The starting design is a 78-residue minibinder that lays two helices against the strands and neighbouring loops of a GRAM domain-containing protein from Thermoplasmata.

Target sequence: MIELEKGERVMLEKSANLRGAHRKVPGTLTITNRKLHFIPFLSHRSVTVCMEDIAGVEFVNGLIKKMKVTTEDREYVFSIREAAHVVSLVKALIGSPQDL

Starting binder: MSDEELDDLEEILMMMASALSEKEYKEYEKDAIEFLEELKDKIKSKEELKKWLERLVRDEPVFAKVNLDKLFEFIDNN

Predicted complex (target, then binder):
């Protein structure tokens, strides 16, 4: 369950795979106006990436479309339906931070 | 089918398994069928592909709600 702060809104919630170093992890990606929040399907360990920490967002074209999110110290690769649209959404949120 | 193509198919099935609604599940199921349709000329053995899918779904708890009937129907008819 994702906890939202005052003024935080969910912009998108979709099934996604997060690619790790060893394996792909299926789960739910929730994008708010402040963060990306990924909850694995069979794990209690979520991943949170704050918009302010995102250094880059890229669409990765291929058979399975992907969103690559780069922070200062790591990359997050999400396989997600309509990844090009999701990338555009995240870029817009970074470019117009509502509470930053 | 190449290892990369099988990895991609597994990934679509993972998205089916984590679907948030019946609508989302059906959309990914359709994606899996369309993926197989694009690659049907590369399927060397229908039986081998079906056994691979069965083992994948039955061996991993993440796939507990995945139903392969529609994919098998497509494979059998193409």
């Amino acid at each position: 369950m994702i906890e939202l702060e005052k003024g935080e809104r969910v912009m998108l919630e979709k099934s996604a795979n997060l690619r790790g170093a060893h394996r792909k992890v299926p789960g739910t990606l929730t994008i708010t106006n402040r963060k990306l929040h990924f909850i694995p399907f069979l794990s209690h360990r979520s991943v949170t990436v704050c918009m302010e920490d995102i250094a880059g967002v890229e669409f990765v074209n291929g058979l399975i479309k992907k969103m690559k999110v780069t922070t200062e110290d790591r990359e997050y690769v999400f396989s997600i339906r309509e990844a090009a649209h999701v990338v555009s959404l995240v870029k817009a949120l970074i470019g117009s931070p509502q509470d930053l | 089918m190449s290892d990369e193509e099988l990895d991609d198919l597994e990934e679509i099935l993972m998205m089916m398994a984590s679907a948030l609604s019946e609508k989302e599940y059906k959309e990914y199921e359709k994606d899996a069928i369309e993926f197989l349709e694009e690659l049907k000329d590369k399927i060397k053995s229908k039986e081998e592909l079906k056994k691979w899918l069965e083992r994948l779904v039955r061996d991993e708890p993440v796939f507990a709600k995945v139903n392969l009937d529609k994919l098998f129907e497509f494979i059998d008819n193409n």

On the binder's first helix, Asp7 forms a salt bridge with target Lys24, Glu11 hydrogen-bonds to target Asn17 and Ser79, and Met14, Met15 and Ser18 lie along the strands. The second helix reaches target Ser15, Arg81 and Leu63, while the binder's loop residue Val62 rests against target Pro26, Phe41 and Leu42. All structures here are predictions, and every change in binding is computed from them rather than measured. Each design is made from the best one so far, the incumbent, and compared with it.

Met14Trp scores below the starting design. In the first helix, Met14 lies against target Lys24 and Pro26, and with tryptophan there the complex cannot be modelled reliably. A rigid indole probably fits poorly where a flexible methionine can adapt.

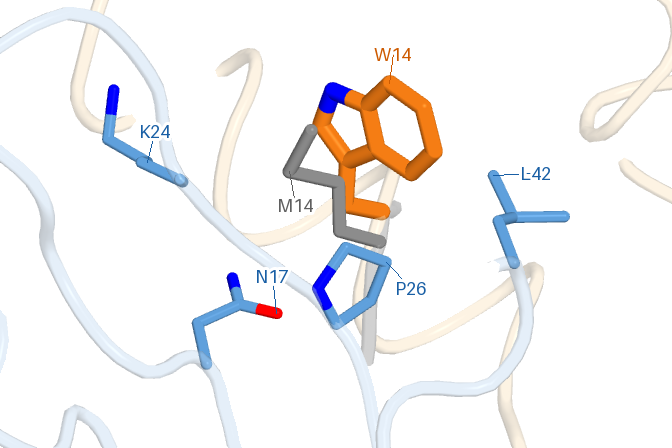
Met14Trp beside target Asn17, Lys24, Pro26 and Leu42, with the old side chain in gray, the new one in orange and target residues in blue. These views use one predicted model apiece and draw its polar contacts as dashes; the description keeps to bonds found in a majority of the models.

Glu24Gln leaves predicted binding about the same and is not kept. This second-helix glutamate hydrogen-bonds to the side chain and backbone of target Ser15, whereas glutamine only grazes that strand. Binder Glu27 gains a contact with target Arg81, so either that compensates or the lost bonds are worth little.

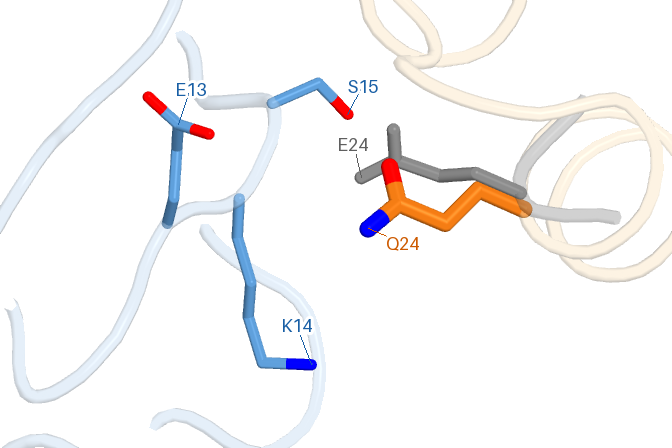
Glu24Gln with target Glu13, Lys14 and Ser15.

Glu11Asp is predicted to strengthen binding and becomes the incumbent. Aspartate keeps the hydrogen bonds to target Asn17 and Ser79 and adds salt bridges to target Arg19 and Lys24. Binder Asp7 and Glu10 also gain bridges to those two residues, respectively, although binder Glu24 loses its bonds to target Ser15. The shorter acid seems to seat the first helix better against this basic patch.

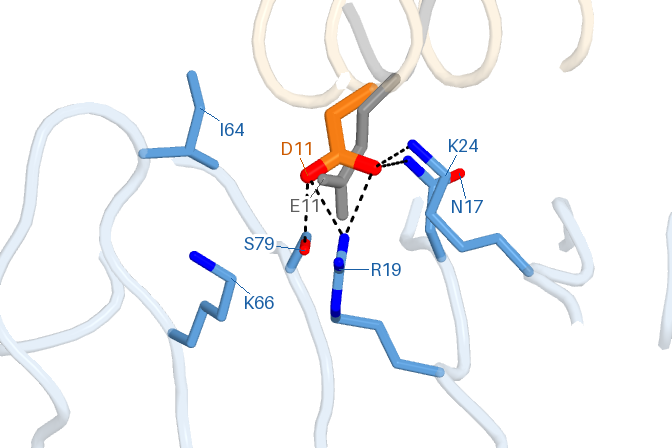
Glu11Asp among target Asn17, Arg19, Lys24 and Ser79.

Met14Arg + Tyr28Asp scores far below the incumbent and yields no dependable binding mode. Met14 had covered target Asn17, Lys24, Val25 and Pro26, while Tyr28, in the second helix, met target Ser15 and Arg81. Arginine may be repelled by target Lys24, and aspartate gives up a broad packing surface, but their effects cannot be separated.

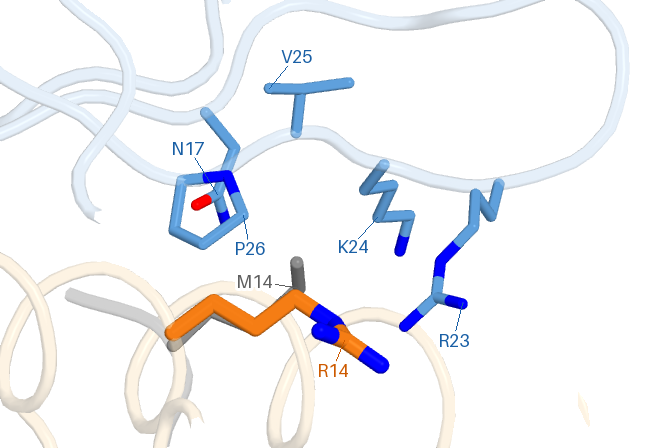
Met14Arg near target Asn17, Arg23, Lys24, Val25 and Pro26.

With Tyr28Ile, the design is predicted to bind better, and the substitution is carried forward. Isoleucine stays against target Arg81 but leaves target Ser15, whose backbone regains its hydrogen bond to binder Glu24. Binder Met15 also picks up target Ala16 and Ile80. A smaller hydrophobic side chain may give its neighbours room to settle.

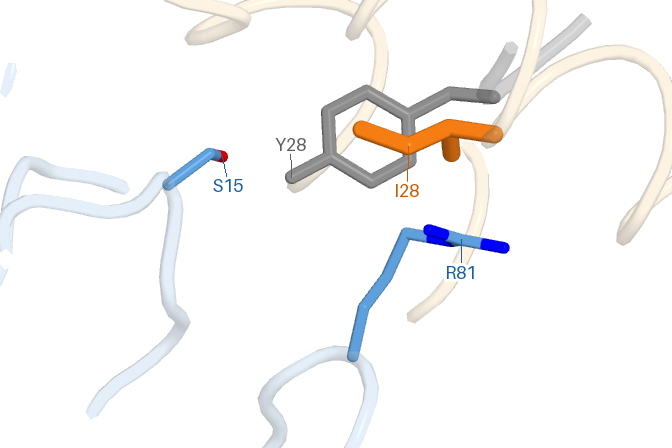
Tyr28Ile alongside target Ser15 and Arg81.

Glu10Gln + Ser18Phe is predicted to weaken binding sharply, and the binder can no longer be placed with confidence. In the first helix, Glu10 had paired with target Lys24, while Ser18 hydrogen-bonded to target Ser15 and the backbone of target Gly27. A phenyl ring so close to the strands could well clash, though the lost charge may also matter.

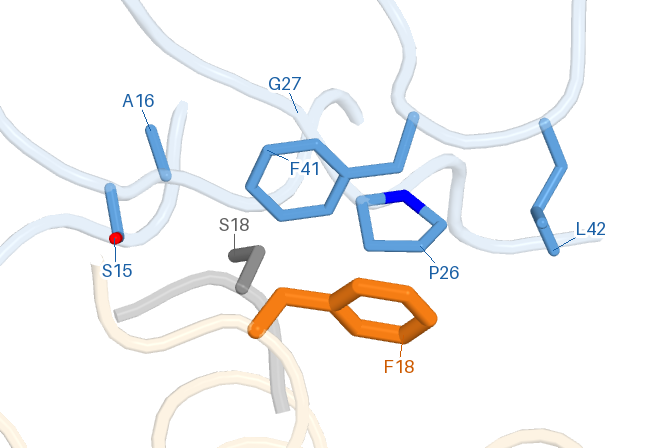
Ser18Phe with target Ser15, Pro26, Gly27 and Phe41.

Ala19Val scores far below the incumbent. This alanine, in the loop after the first helix, only brushes target Ser15, yet valine leaves no credible model of the complex. That light contact does not explain the result; perhaps the turn cannot accommodate a branched side chain.

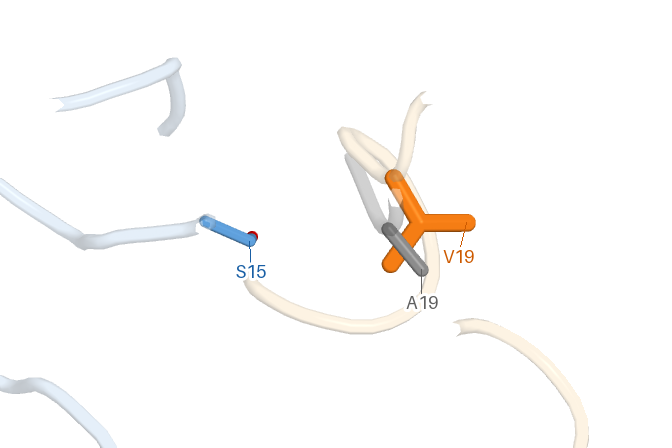
Ala19Val next to target Ser15.

Glu38Leu + Val62Ile is predicted to stabilize the complex, and both substitutions are kept. Glu38, in the second helix, had no consistent target contact, whereas leucine just reaches target Leu63. Ile62 retains target Phe41 and Leu42 but loses Pro26 in this model. Both add nonpolar surface near hydrophobic target loops, a plausible benefit that cannot be assigned to either alone.

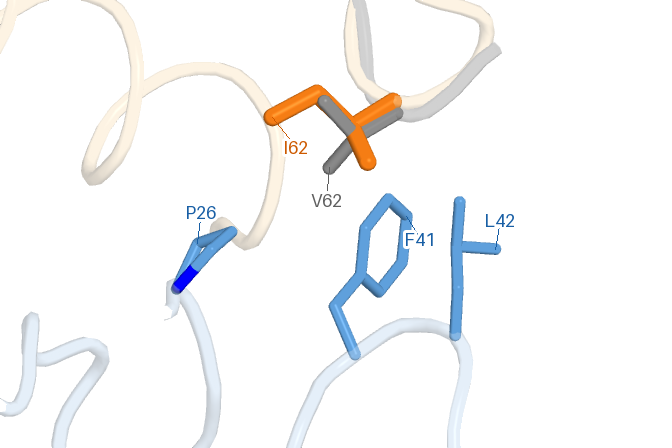
Val62Ile beside target Pro26, Phe41 and Leu42.

For Glu24Arg, the prediction is greatly diminished binding. The glutamate had hydrogen-bonded to the backbone of target Ser15, and arginine leaves the binder's placement uncertain. Since glutamine was tolerated earlier without that bond, the likelier problem is arginine's length or its positive charge near target Lys14.

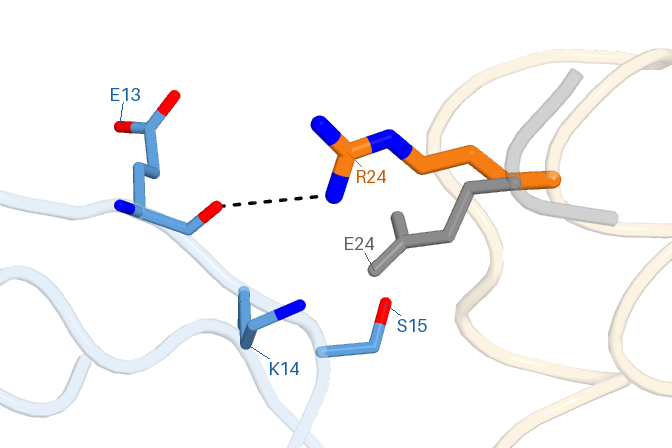
Glu24Arg near target Glu13, Lys14 and Ser15.

Asp8Thr scores level with the incumbent, which stays. In the first helix, Asp8 touches target Ile64, and threonine extends that contact to target Leu63. Binder Glu4 also reaches target Leu63, but binder Ile12 loses target Ile64, so the packing appears mostly redistributed.

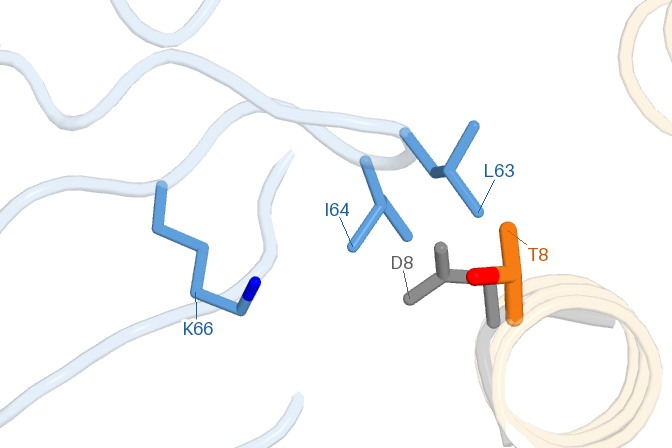
Asp8Thr with target Leu63, Ile64 and Lys66.

Ala19Ser + Glu27Asn + Ser45Asn makes no real difference to predicted binding and is set aside. Ser19 skims target Ser15 as alanine did, consistent with that loop accepting small residues. Asn27 replaces a salt bridge to target Arg81 with simple packing, and binder loop position 45 has no lasting target contact either way.

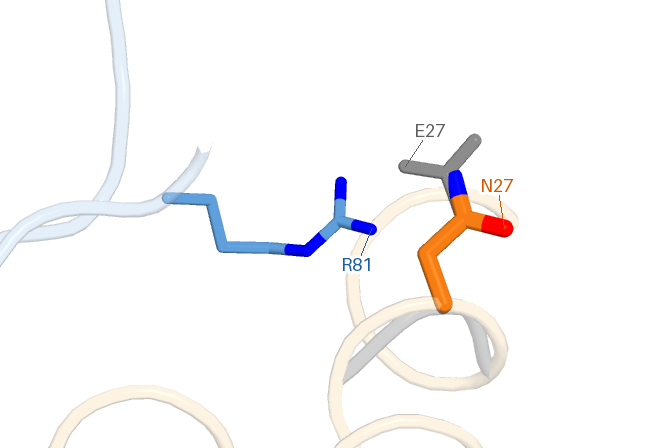
Glu27Asn alongside target Arg81.

Asp7Gln is predicted to bind about as well as the incumbent, so aspartate remains. Glutamine gives up the salt bridges to target Arg19 and Lys24, and bridges from binder Glu10 and Asp11 are lost too. The contacts would suggest a penalty, but solvent-exposed ion pairs often contribute little net energy, which may be the case here.

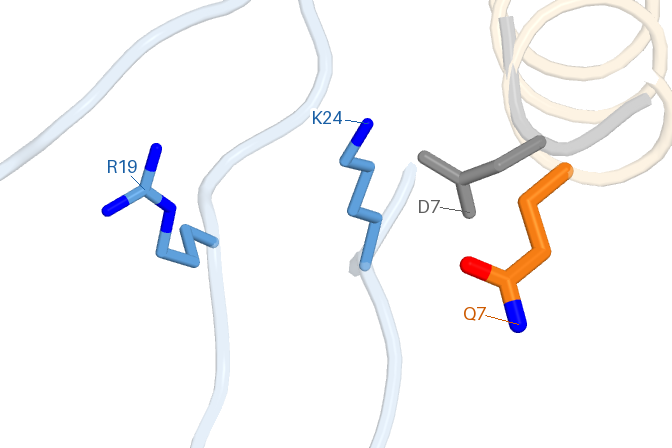
Asp7Gln beside target Arg19 and Lys24.

Ile62Arg is predicted to destabilize the complex severely. Isoleucine sits against target Phe41 and Leu42, whereas arginine keeps only Leu42. The likely cost is lost packing, together with a charge placed on a hydrophobic patch.

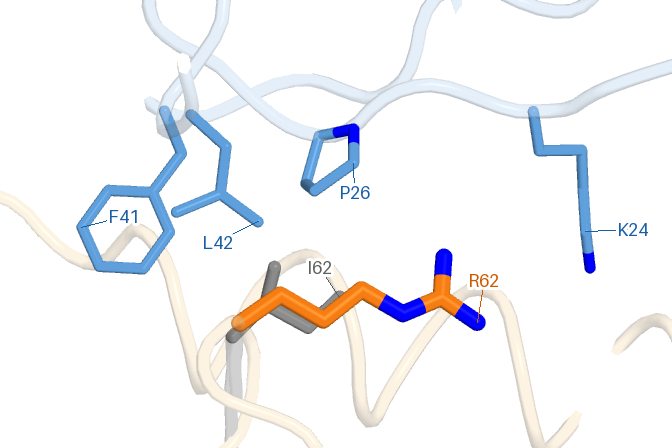
Ile62Arg among target Lys24, Pro26, Phe41 and Leu42.

Glu10Phe + Leu20Ala scores far below the incumbent, with no trustworthy arrangement of the two chains. Phenylalanine cannot replace Glu10's salt bridge to target Lys24, and alanine removes most of a loop side chain that covered target Glu13, Lys14 and Thr28. That bridge disappeared harmlessly with Asp7Gln, which casts suspicion on the missing leucine or the added ring, but neither is tested alone.

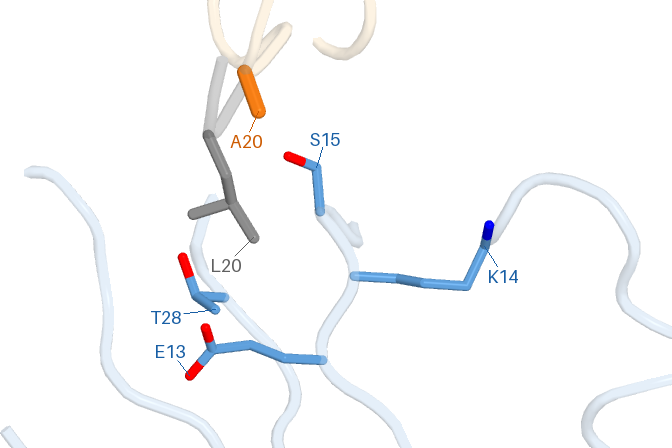
Leu20Ala with target Glu13, Lys14, Ser15 and Thr28.

Ile12Val + Ile62Met is predicted to bind worse. Val12, in the first helix, still meets target Ile64, and Met62 keeps target Phe41 and Leu42 while adding Pro26. The contacts offer no clear explanation, though valine's smaller surface or methionine's greater flexibility could contribute.

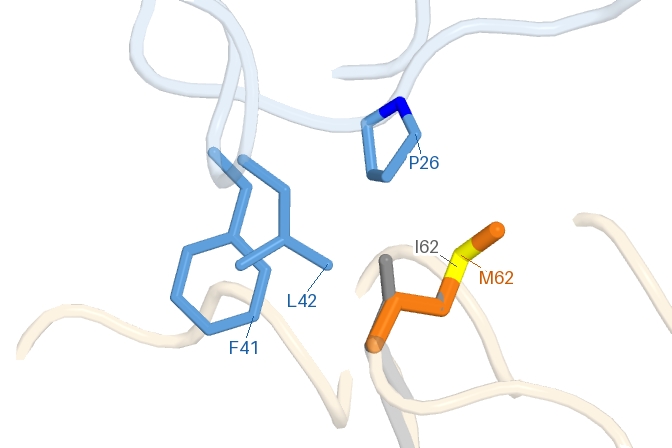
Ile62Met near target Pro26, Phe41 and Leu42.

Glu5Asp + Glu27Asn + Phe35Ile is predicted to boost binding greatly and takes over as the incumbent. Binder position 5, in the first helix, remains at the fringe of target Leu63, and Asn27 again trades its salt bridge for packing against target Arg81. In the second helix, Phe35 had touched target Leu63 and Ile64, while isoleucine touches only Ile64. Elsewhere, binder Asp8 reaches target Leu63 and binder Ser18 gains a hydrogen bond to the backbone of target Gly27. The smaller residue at 35 may let the helices settle, but no design isolates it, and Glu27Asn was previously neutral only in a different combination.

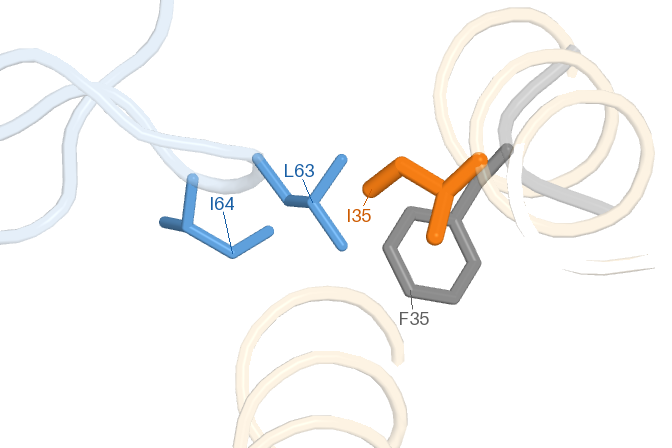
Phe35Ile beside target Leu63 and Ile64.

Met15Lys is predicted to weaken binding substantially. Methionine, in the first helix, lies across target Ser79, Ile80 and Arg81, while lysine makes only glancing contact there. Binder Ser18 loses its hydrogen bonds, and new salt bridges from binder Asp7 and Asp8 to target Lys66 apparently do not compensate. A positive charge close to target Arg81 probably shifts the helix out of position.

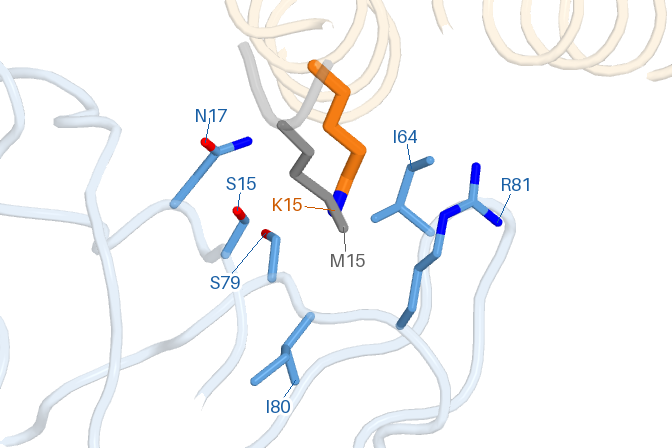
Met15Lys among target Asn17, Ile64, Ser79, Ile80 and Arg81.

The best design overall carries Glu5Asp + Glu11Asp + Glu27Asn + Tyr28Ile + Phe35Ile + Glu38Leu + Val62Ile. It scores far above the start, and its interface is predicted with confidence.

Final binder: MSDEDLDDLEDILMMMASALSEKEYKNIEKDAIEILELLKDKIKSKEELKKWLERLVRDEPIFAKVNLDKLFEFIDNN

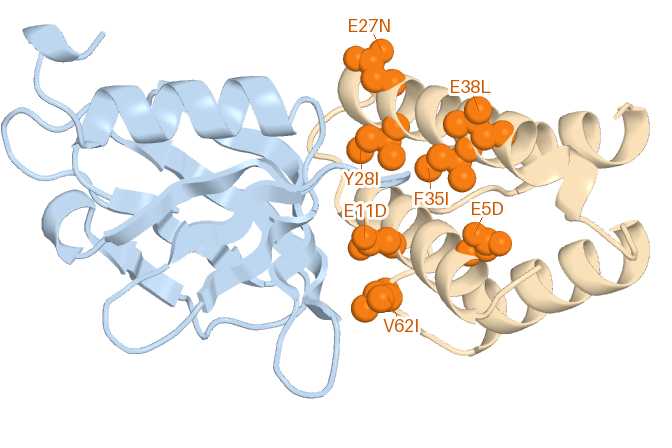
The whole final complex, with the target in pale blue, the binder in pale orange and side chains that differ from the start as orange spheres.

For this target, the predictions favor a first helix that fits closely along the strands. That means a short acid at binder position 11, facing target Asn17 and Ser79, and flexible nonpolar methionines at 14 and 15. Keeping a small hydrogen-bonding residue at 18, a small residue at 19 and leucine at 20 also looks advisable, although 18 and 20 were changed only in pairs.

Around that core, they favor medium-sized aliphatic side chains on the binder: Ile28 against target Arg81, Ile35 and Leu38 against the target's Leu63 and Ile64 loop, and Ile62 against target Pro26, Phe41 and Leu42. Of these, only Ile28 shows its gain in isolation. Binder positions 7, 8, 24 and 27 accept neutral polar replacements, so their charges appear dispensable. The things to avoid are added bulk at binder positions 14 and 19, and probably 18, and positively charged side chains at 15, 24 and 62.